The target is an AlpA family phage regulatory protein from Halieaceae, or possibly one domain of it.

Target sequence: MKNIQNSHASPGKSSELPAFISIKQLQAMLGGKSRSTINRWRNDGHLPPPIQIGANTVVWPLEEILQWRDSLIHGGA

Starting nanobody, numbered sequentially along the chain: EVQLVESGGGLVQAGESLRLSCAASGSTLRITAMGWYRQPPGKQREGVAAITSYGGTVYAESVKGRFAISKANAKNTVYLQMNSLRPEDTAVYYCKVWWGLSSYWGQGTQVTVSS

Backbone model:
């Protein structure tokens, strides 16, 4: 979606990259790592901090995850 | 290295509006998202809304349609417009910024909504 239209009203269906990703999307980006692995990394500070939205929803800013993954490729800064 | 200054809290009646703001200063180039959490009395802190540097937003279900997050053109100040406030929105509201593997929190601003 994109984009140019003022309303950007229901962006969730856009085929473009989401601004925030779920734990399932994060697992896929990391080659299928288990939820328990993701949760351990989250709790140990090895993963960029997530957003807890409401009581039961956890998401990550995609840009943070991409920068973090890139840093792992370059030796973990 | 990032300092956050929150403002806009206060005491209002149910149905009224408030606008919170959070200005970030310091080493802000690594900020990729900013957002708001709240901690109601006696309860755990919960996320309310966030906005990325690209303008993408996410909201808690309990505030969708009533609250709107936005940012200034400089991208170092985030706002939370809170409309149709309810007593259950009473909480200390905290600004949060995402900065690499770290995050920074503001000191919080009290919002009290009386019935």
């Amino acid at each position: 979606m994109k984009n140019i239209q003022n309303s950007h009203a229901s962006p969730g269906k856009s085929s473009e990259l989401p601004a925030f990703i779920s734990i399932k999307q994060l697992q896929a980006m990391l080659g299928g790592k288990s939820r328990s692995t993701i949760n351990r990394w989250r709790n140990d500070g090895h993963l960029p901090p997530p957003i807890q939205i409401g009581a039961n929803t956890v998401v990550w800013p995609l840009e943070e995850i991409l920068q973090w993954r890139d840093s792992l490729i370059h030796g973990g800064a | 290295e990032v300092q956050l200054v929150e403002s806009g809290g206060g005491l209002v009646q149910a149905g009224e509006s408030l606008r919170l703001s959070c200005a970030a200063s310091g080493s802000t180039l690594r900020i990729t998202a900013m957002g708001w959490y709240r901690q109601p009395p006696g309860k755990q802190r919960e996320g309310v809304a966030a906005i990325t540097s690209y303008g993408g937003t996410v909201y808690a279900e309990s505030v969708k349609g009533r609250f709107a997050i936005s940012k200034a053109n400089a991208k170092n100040t985030v706002y939370l417009q809170m409309n149709s406030l309810r007593p259950e929105d009473t909480a200390v509201y905290y600004c949060k910024v995402w900065w690499g593997l770290s995050s920074y929190w503001g000191q919080g601003t009290q919002v009290t909504v009386s019935s």

All structures here are computed, and effects on binding are judged from those models rather than measured.

The T32D, Y59A, S103F variant of the binder is predicted to lose affinity against the starting design. It puts an acid in CDR1, trims an aromatic ring from CDR2 and adds one to CDR3. Neither design settles into a trustworthy position on the target, so contacts cannot explain the loss, and the start remains the running best.

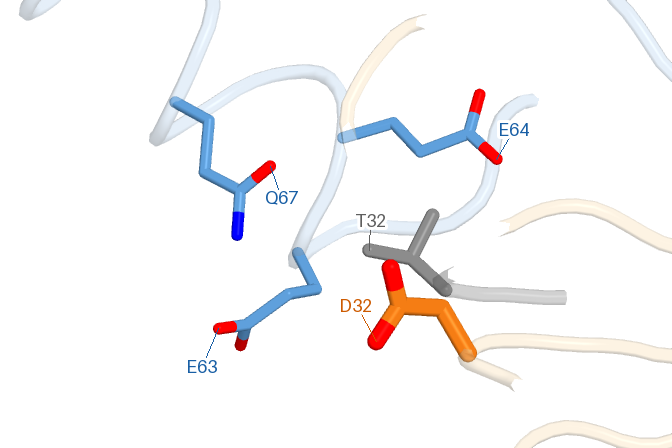
T32D near target Glu63, Glu64 and Gln67, with the old side chain gray, the new one orange and target residues blue. Throughout, dashed lines are the polar contacts of just the one model drawn; some don't hold up in repeat predictions, and the text doesn't count them.

Given L101G, S102R and S103I, predicted binding drops. This stretch of CDR3 gives up a leucine and gains a positive charge and a branched hydrophobic side chain. The placement is uncertain both before and after, so we cannot say which edit matters, and none is kept.

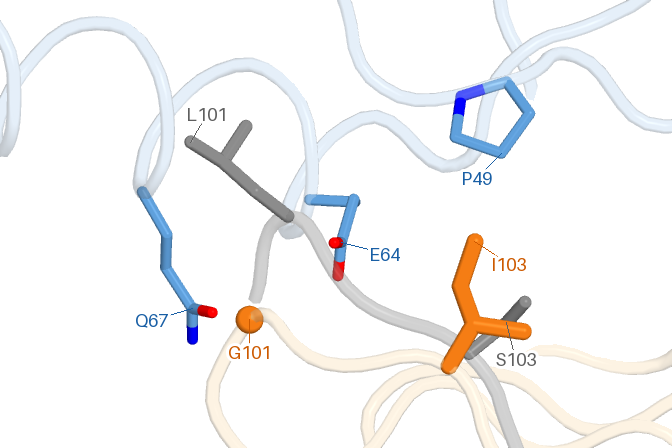
L101G and S103I near target Pro49, Glu64 and Gln67, with the old binder overlaid on the new pose.

The computed verdict on A33P is reduced binding. Proline restricts the backbone and removes an amide hydrogen, which the end of CDR1 may tolerate poorly. That is only a guess, since neither model docks convincingly. Binder Ala33 stays.

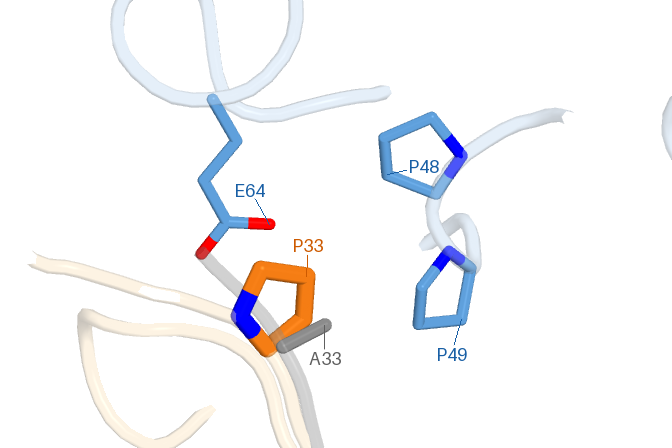
A33P near target Pro48, Pro49 and Glu64, with the old binder overlaid on the new pose.

With G56N, predicted affinity improves greatly over the running best. Where the glycine design had no reliable placement, there is now a defined complex, with Asn56 in CDR2 resting against Ala19 and Phe20 in a target loop. The side chain offers surface that glycine lacks, and it may also steady CDR2 by limiting backbone freedom. The gain belongs to this single edit, which is carried forward.

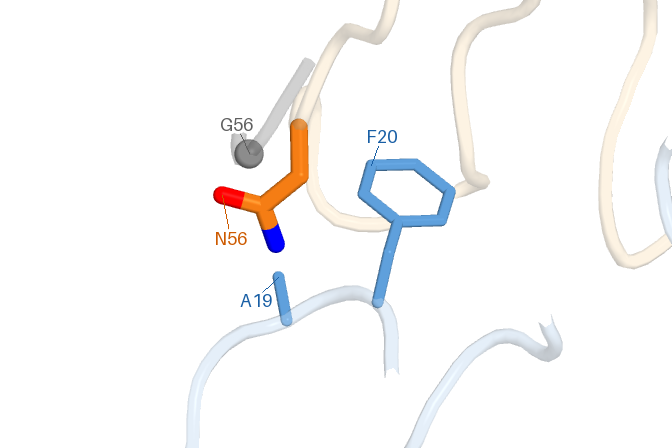
G56N beside target Ala19 and Phe20.

The Y54F, G55S, G100S variant is expected to lose a great deal of affinity. In the running best, binder Tyr54 lies against target Glu63, Gly55 makes no lasting contact, and Gly100 in CDR3 grazes target Pro49 and Glu64. After the edits the model no longer places the binder reliably. Losing the hydroxyl beside an acid could hurt, as could replacing two flexible glycines, but the effects cannot be separated. The G56N design stands.

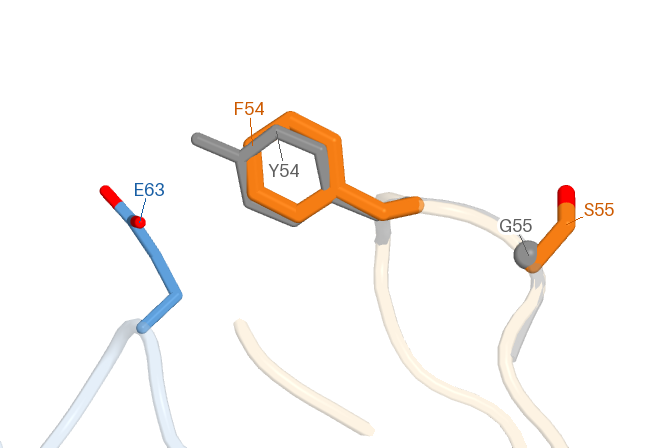
Y54F and G55S near target Glu63, with the variant overlaid on the earlier design's pose.

Given Y54K and T57L, modelled binding stays about level. One might expect the binder's new lysine to pair with target Glu63, where the tyrosine rested, but it finds no stable partner. Binder Leu57 only brushes target Phe20, as the threonine did. The binder also sits differently, so this tie says little about either side chain beyond suggesting that Tyr54 is replaceable. Neither edit is adopted.

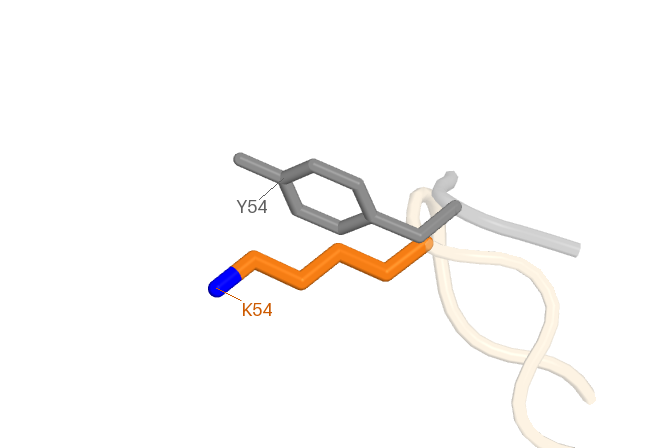
Y54K, with the old binder overlaid on the new pose and no target residue close enough to draw.

The prediction for Y59D with L101F is reduced binding. Binder Leu101 touched target Pro48, whereas the phenylalanine spreads across Gly45, His46, Leu47, Pro48 and Trp68, and the backbone of binder Gly100 gains a hydrogen bond to target Glu64. Asp59, like the tyrosine it replaces, just skims target Ile53.

The cost appears in the binder's framework. Tyr37 loses its packing with target Gln52, Arg45 loses its backbone hydrogen bond to the same residue, and Glu46 leaves target Gly54. My reading is that the extra CDR3 contact does not repay the loosened hold on the target strand, though either edit could be responsible. Both are dropped.

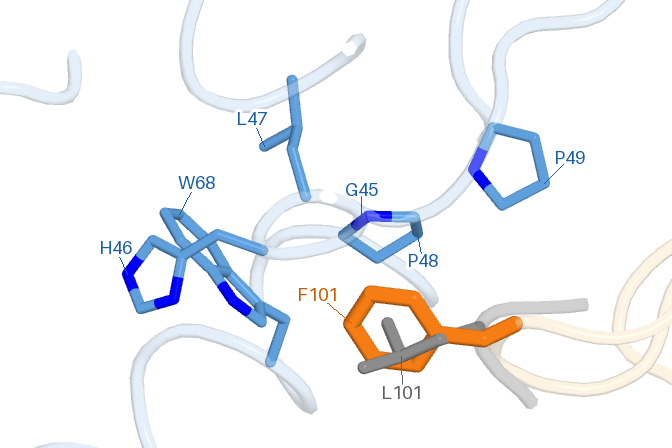
L101F among target Gly45, His46, Leu47, Pro48, Pro49 and Trp68.

With N56H and V58A, predicted affinity falls far below the running best. The partners hardly change: binder His56 still meets target Ala19 and Phe20, and Ala58 still meets target Phe20 and Ile53, although framework Glu46 loses touch with target Gly54. Alanine probably fills this hydrophobic patch less well than valine, and the histidine ring may fit less neatly than the amide. The contacts alone do not account for so large a drop, and the edits are discarded.

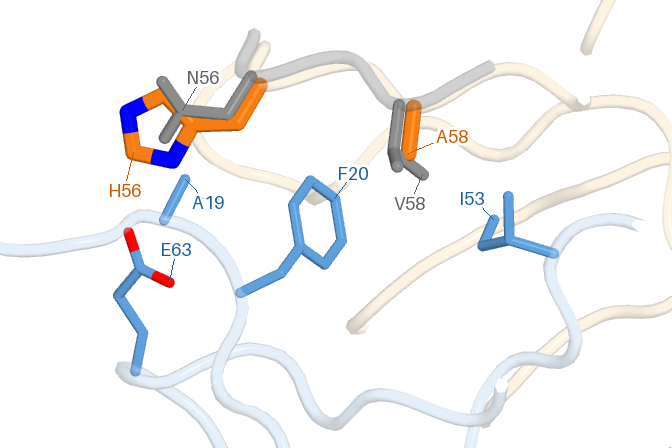
N56H and V58A with target Ala19, Phe20, Ile53 and Glu63.

The T32R, Y54F, N56K variant suffers a large predicted loss of affinity. Beforehand, binder Thr32 lies against target Glu64, Tyr54 against Glu63, and Asn56 against Ala19 and Phe20. Afterward there is no dependable docking. Positive charge looks attractive near those glutamates, but long side chains may be hard to fit where short ones sat. Y54F has now appeared twice in a sharp loss, always with other edits, so it is suspect without being proven harmful. The running best is unchanged.

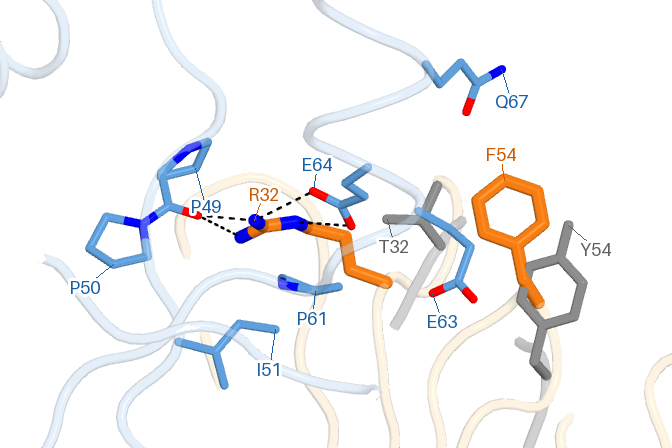
T32R and Y54F near target Pro49, Pro61, Glu63, Glu64 and Gln67.

Given T57M alone, predicted binding drops. Methionine makes the same glancing contact with target Phe20 as the binder's threonine did, so the longer side chain finds nothing new. The contacts do not explain the loss, and Thr57 stays.

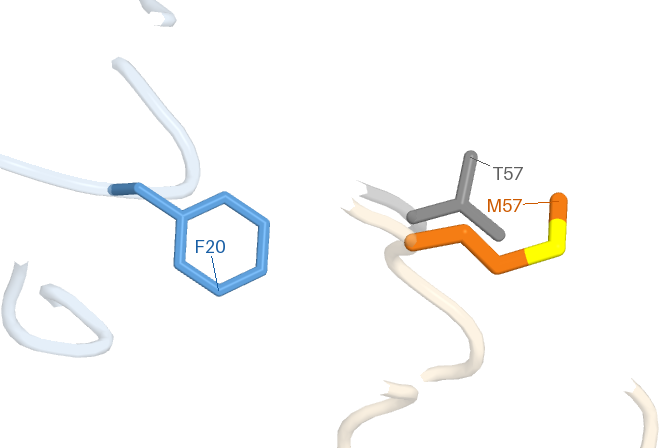
T57M beside target Phe20.

The computed verdict on Y54S, V58I and W99E is improved binding. Binder Ser54 forms a hydrogen bond to target Glu63, against which the tyrosine had only rested. Ile58 keeps the valine's contacts with target Phe20 and Ile53 and also reaches Val59. Position 99 in CDR3 has no persistent partner as either tryptophan or glutamate.

A small hydroxyl suits a carboxylate, and an extra carbon suits a hydrophobic patch, so the CDR2 edits are the plausible contributors, though neither is tested alone. All three edits enter the running best.

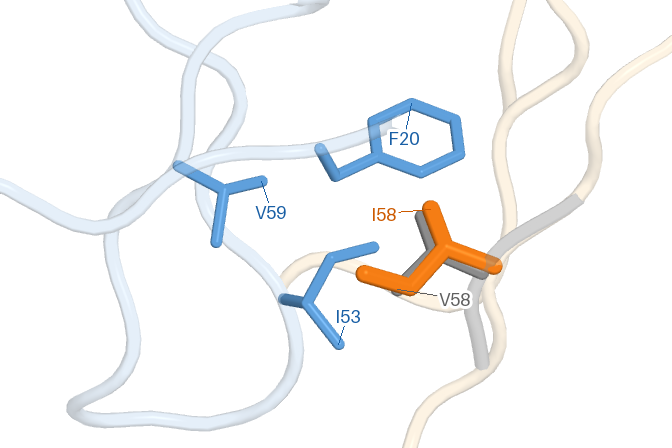
V58I against target Phe20, Ile53 and Val59.

With S54E, Y59P and S102A, expected affinity is greatly diminished, and the binder's placement becomes unreliable. S54E replaces the hydroxyl bonded to target Glu63 with a carboxylate that could repel it. Binder Tyr59 and Ser102 made only slight contact, with target Ile53 and Pro49 respectively, but a proline at 59 could distort the backbone right beside binder Ile58. Either explanation is reasonable, and none of the edits is kept.

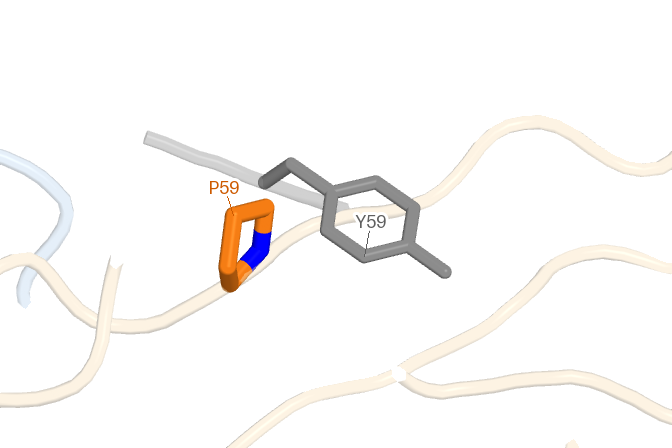
Y59P, with no target residue close enough to draw.

The T28N variant is predicted to keep about the same affinity. This CDR1 position has no consistent contact with the target as either threonine or asparagine, which fits an indifferent result for a swap between small polar residues. The running best retains Thr28.

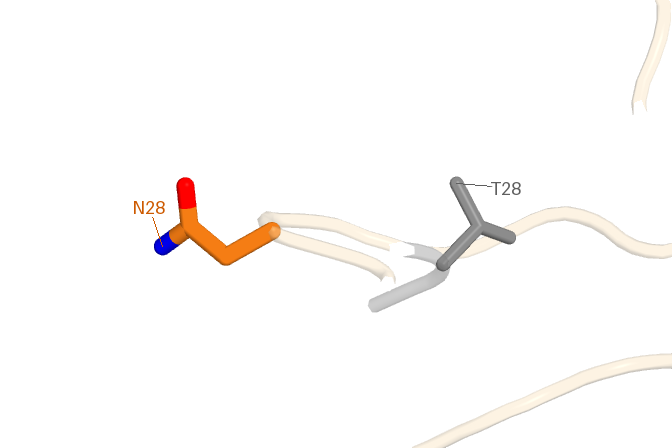
T28N, with the old binder overlaid on the new pose and no target residue close enough to draw.

Given T32S and T52D, predicted binding rises. Binder Ser32 sits against target Glu64, as the threonine did. Binder Thr52 had touched target Phe20 and Pro61 and hydrogen bonded to Glu63; Asp52 keeps only the Phe20 contact and brings a negative charge close to Glu63. Elsewhere, binder Asn56 loses target Phe20, while Leu101 gains target Leu47.

Most of this looks unfavorable, and the contacts do not really explain the gain. A slight resettling that seats CDR3 better is one possibility, but I would not conclude that the target welcomes an acid at 52. Both edits are carried forward.

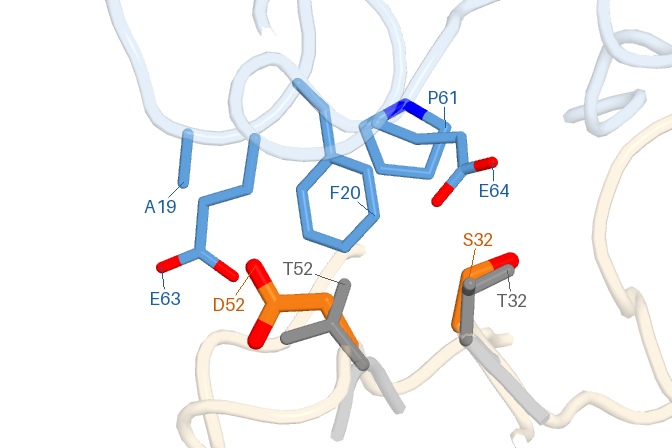
T52D and T32S with target Ala19, Phe20, Pro61, Glu63 and Glu64.

The prediction for D52E with S54N is sharply reduced binding. The binder shifts to another pose, in which Glu52 leaves target Phe20 to lie against Ala19 and hydrogen bond to its backbone. Binder Asn54 has no stable partner, so the serine's bond to target Glu63 is gone. Both side chains are longer than before, which suggests that this arrangement of CDR2 depends on the short pair. Asp52 and Ser54 stay.

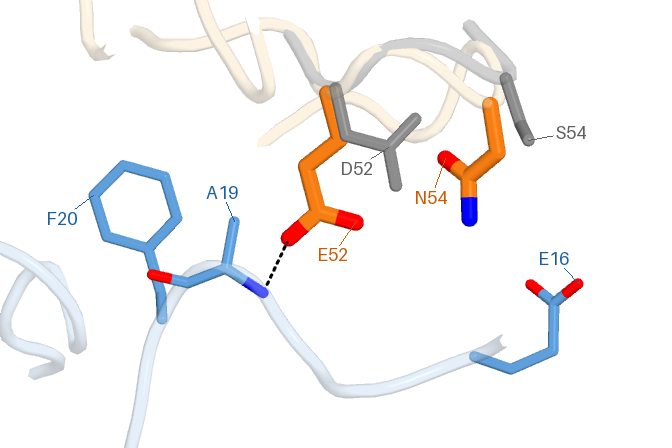
D52E and S54N near target Glu16, Ala19 and Phe20, with the old binder overlaid on the new pose.

With I51L and L101V, modelled affinity falls below the running best. Binder residue 51 in CDR2 only grazes target Phe20 in either form. In CDR3, the shorter Val101 holds target Pro48 but no longer reaches Leu47. Binder Ser32 gains a hydrogen bond to target Glu64, apparently without making up the difference. The lost hydrophobic contact is a likely cause, although I51L may contribute, and neither edit is taken.

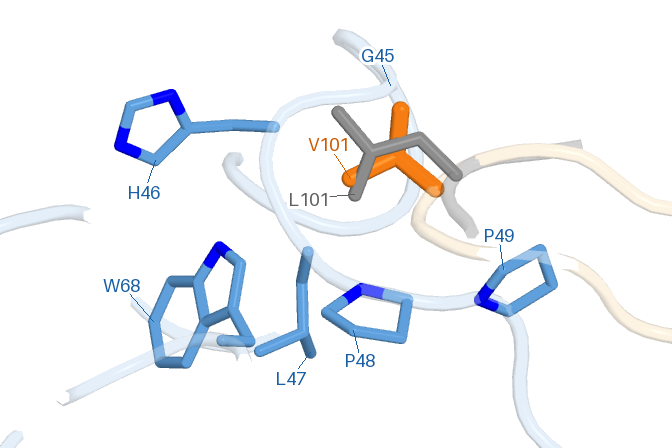
L101V near target Gly45, His46, Leu47, Pro48, Pro49 and Trp68.

The best design overall carries T32S, T52D, Y54S, N56 from the G56N edit, V58I and W99E. It is predicted to bind far better than the start, and its interface is modelled with confidence.

Final sequence: EVQLVESGGGLVQAGESLRLSCAASGSTLRISAMGWYRQPPGKQREGVAAIDSSGNTIYAESVKGRFAISKANAKNTVYLQMNSLRPEDTAVYYCKVWEGLSSYWGQGTQVTVSS

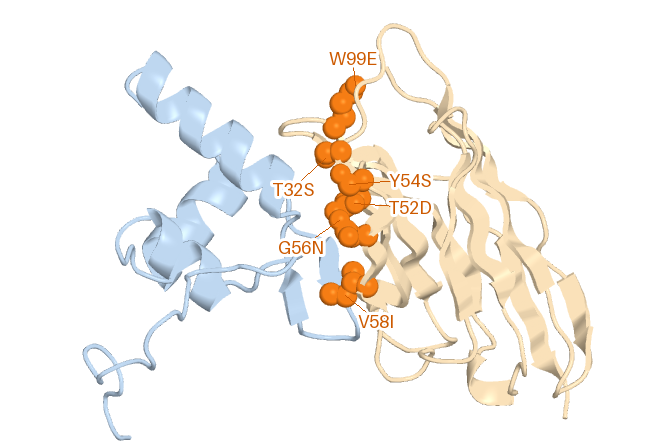
The whole final complex, with the target pale blue, the binder pale orange and side chains that differ from the start as orange spheres.

The predictions favor a binder that covers the target's hydrophobic loops and strands while offering small polar groups to its acidic helix. In CDR2, they favor asparagine at 56 against target Ala19, the only gain traced to a single edit, and a branched hydrophobic residue at 58, with isoleucine spanning target Phe20, Ile53 and Val59. Binder Ser53 and Ser54 hydrogen bond to target Glu63, and Asp52 is accommodated against target Phe20 despite the nearby like charge. From CDR1, a small Ser32 meets target Glu64 and Arg30 hydrogen bonds to target Gln67.

In CDR3, leucine appears to be the favored size at 101, covering target Leu47 and Pro48. Binder Trp98 lies over target Pro49 and Ile51 and bonds to the backbone of Pro50, while Ser103 also touches Pro49 and Ala50 of CDR2 meets target Ile51. The framework contacts look worth preserving too: binder Tyr37 and Arg45 hydrogen bond to target Gln52, and binder Gly47 pairs backbone to backbone with target Gly54.

The models argue against methionine at binder position 57 and, less firmly, proline at 33. With the caution that these edits came in groups, they also disfavor enlarging Asp52, Ser54 or Asn56, shrinking residues 58 or 101, and putting proline at 59. Long basic side chains bring no predicted benefit in the variants that try them, despite the target's glutamates, and neither does extra CDR3 contact when the framework's hold on the target strand is lost.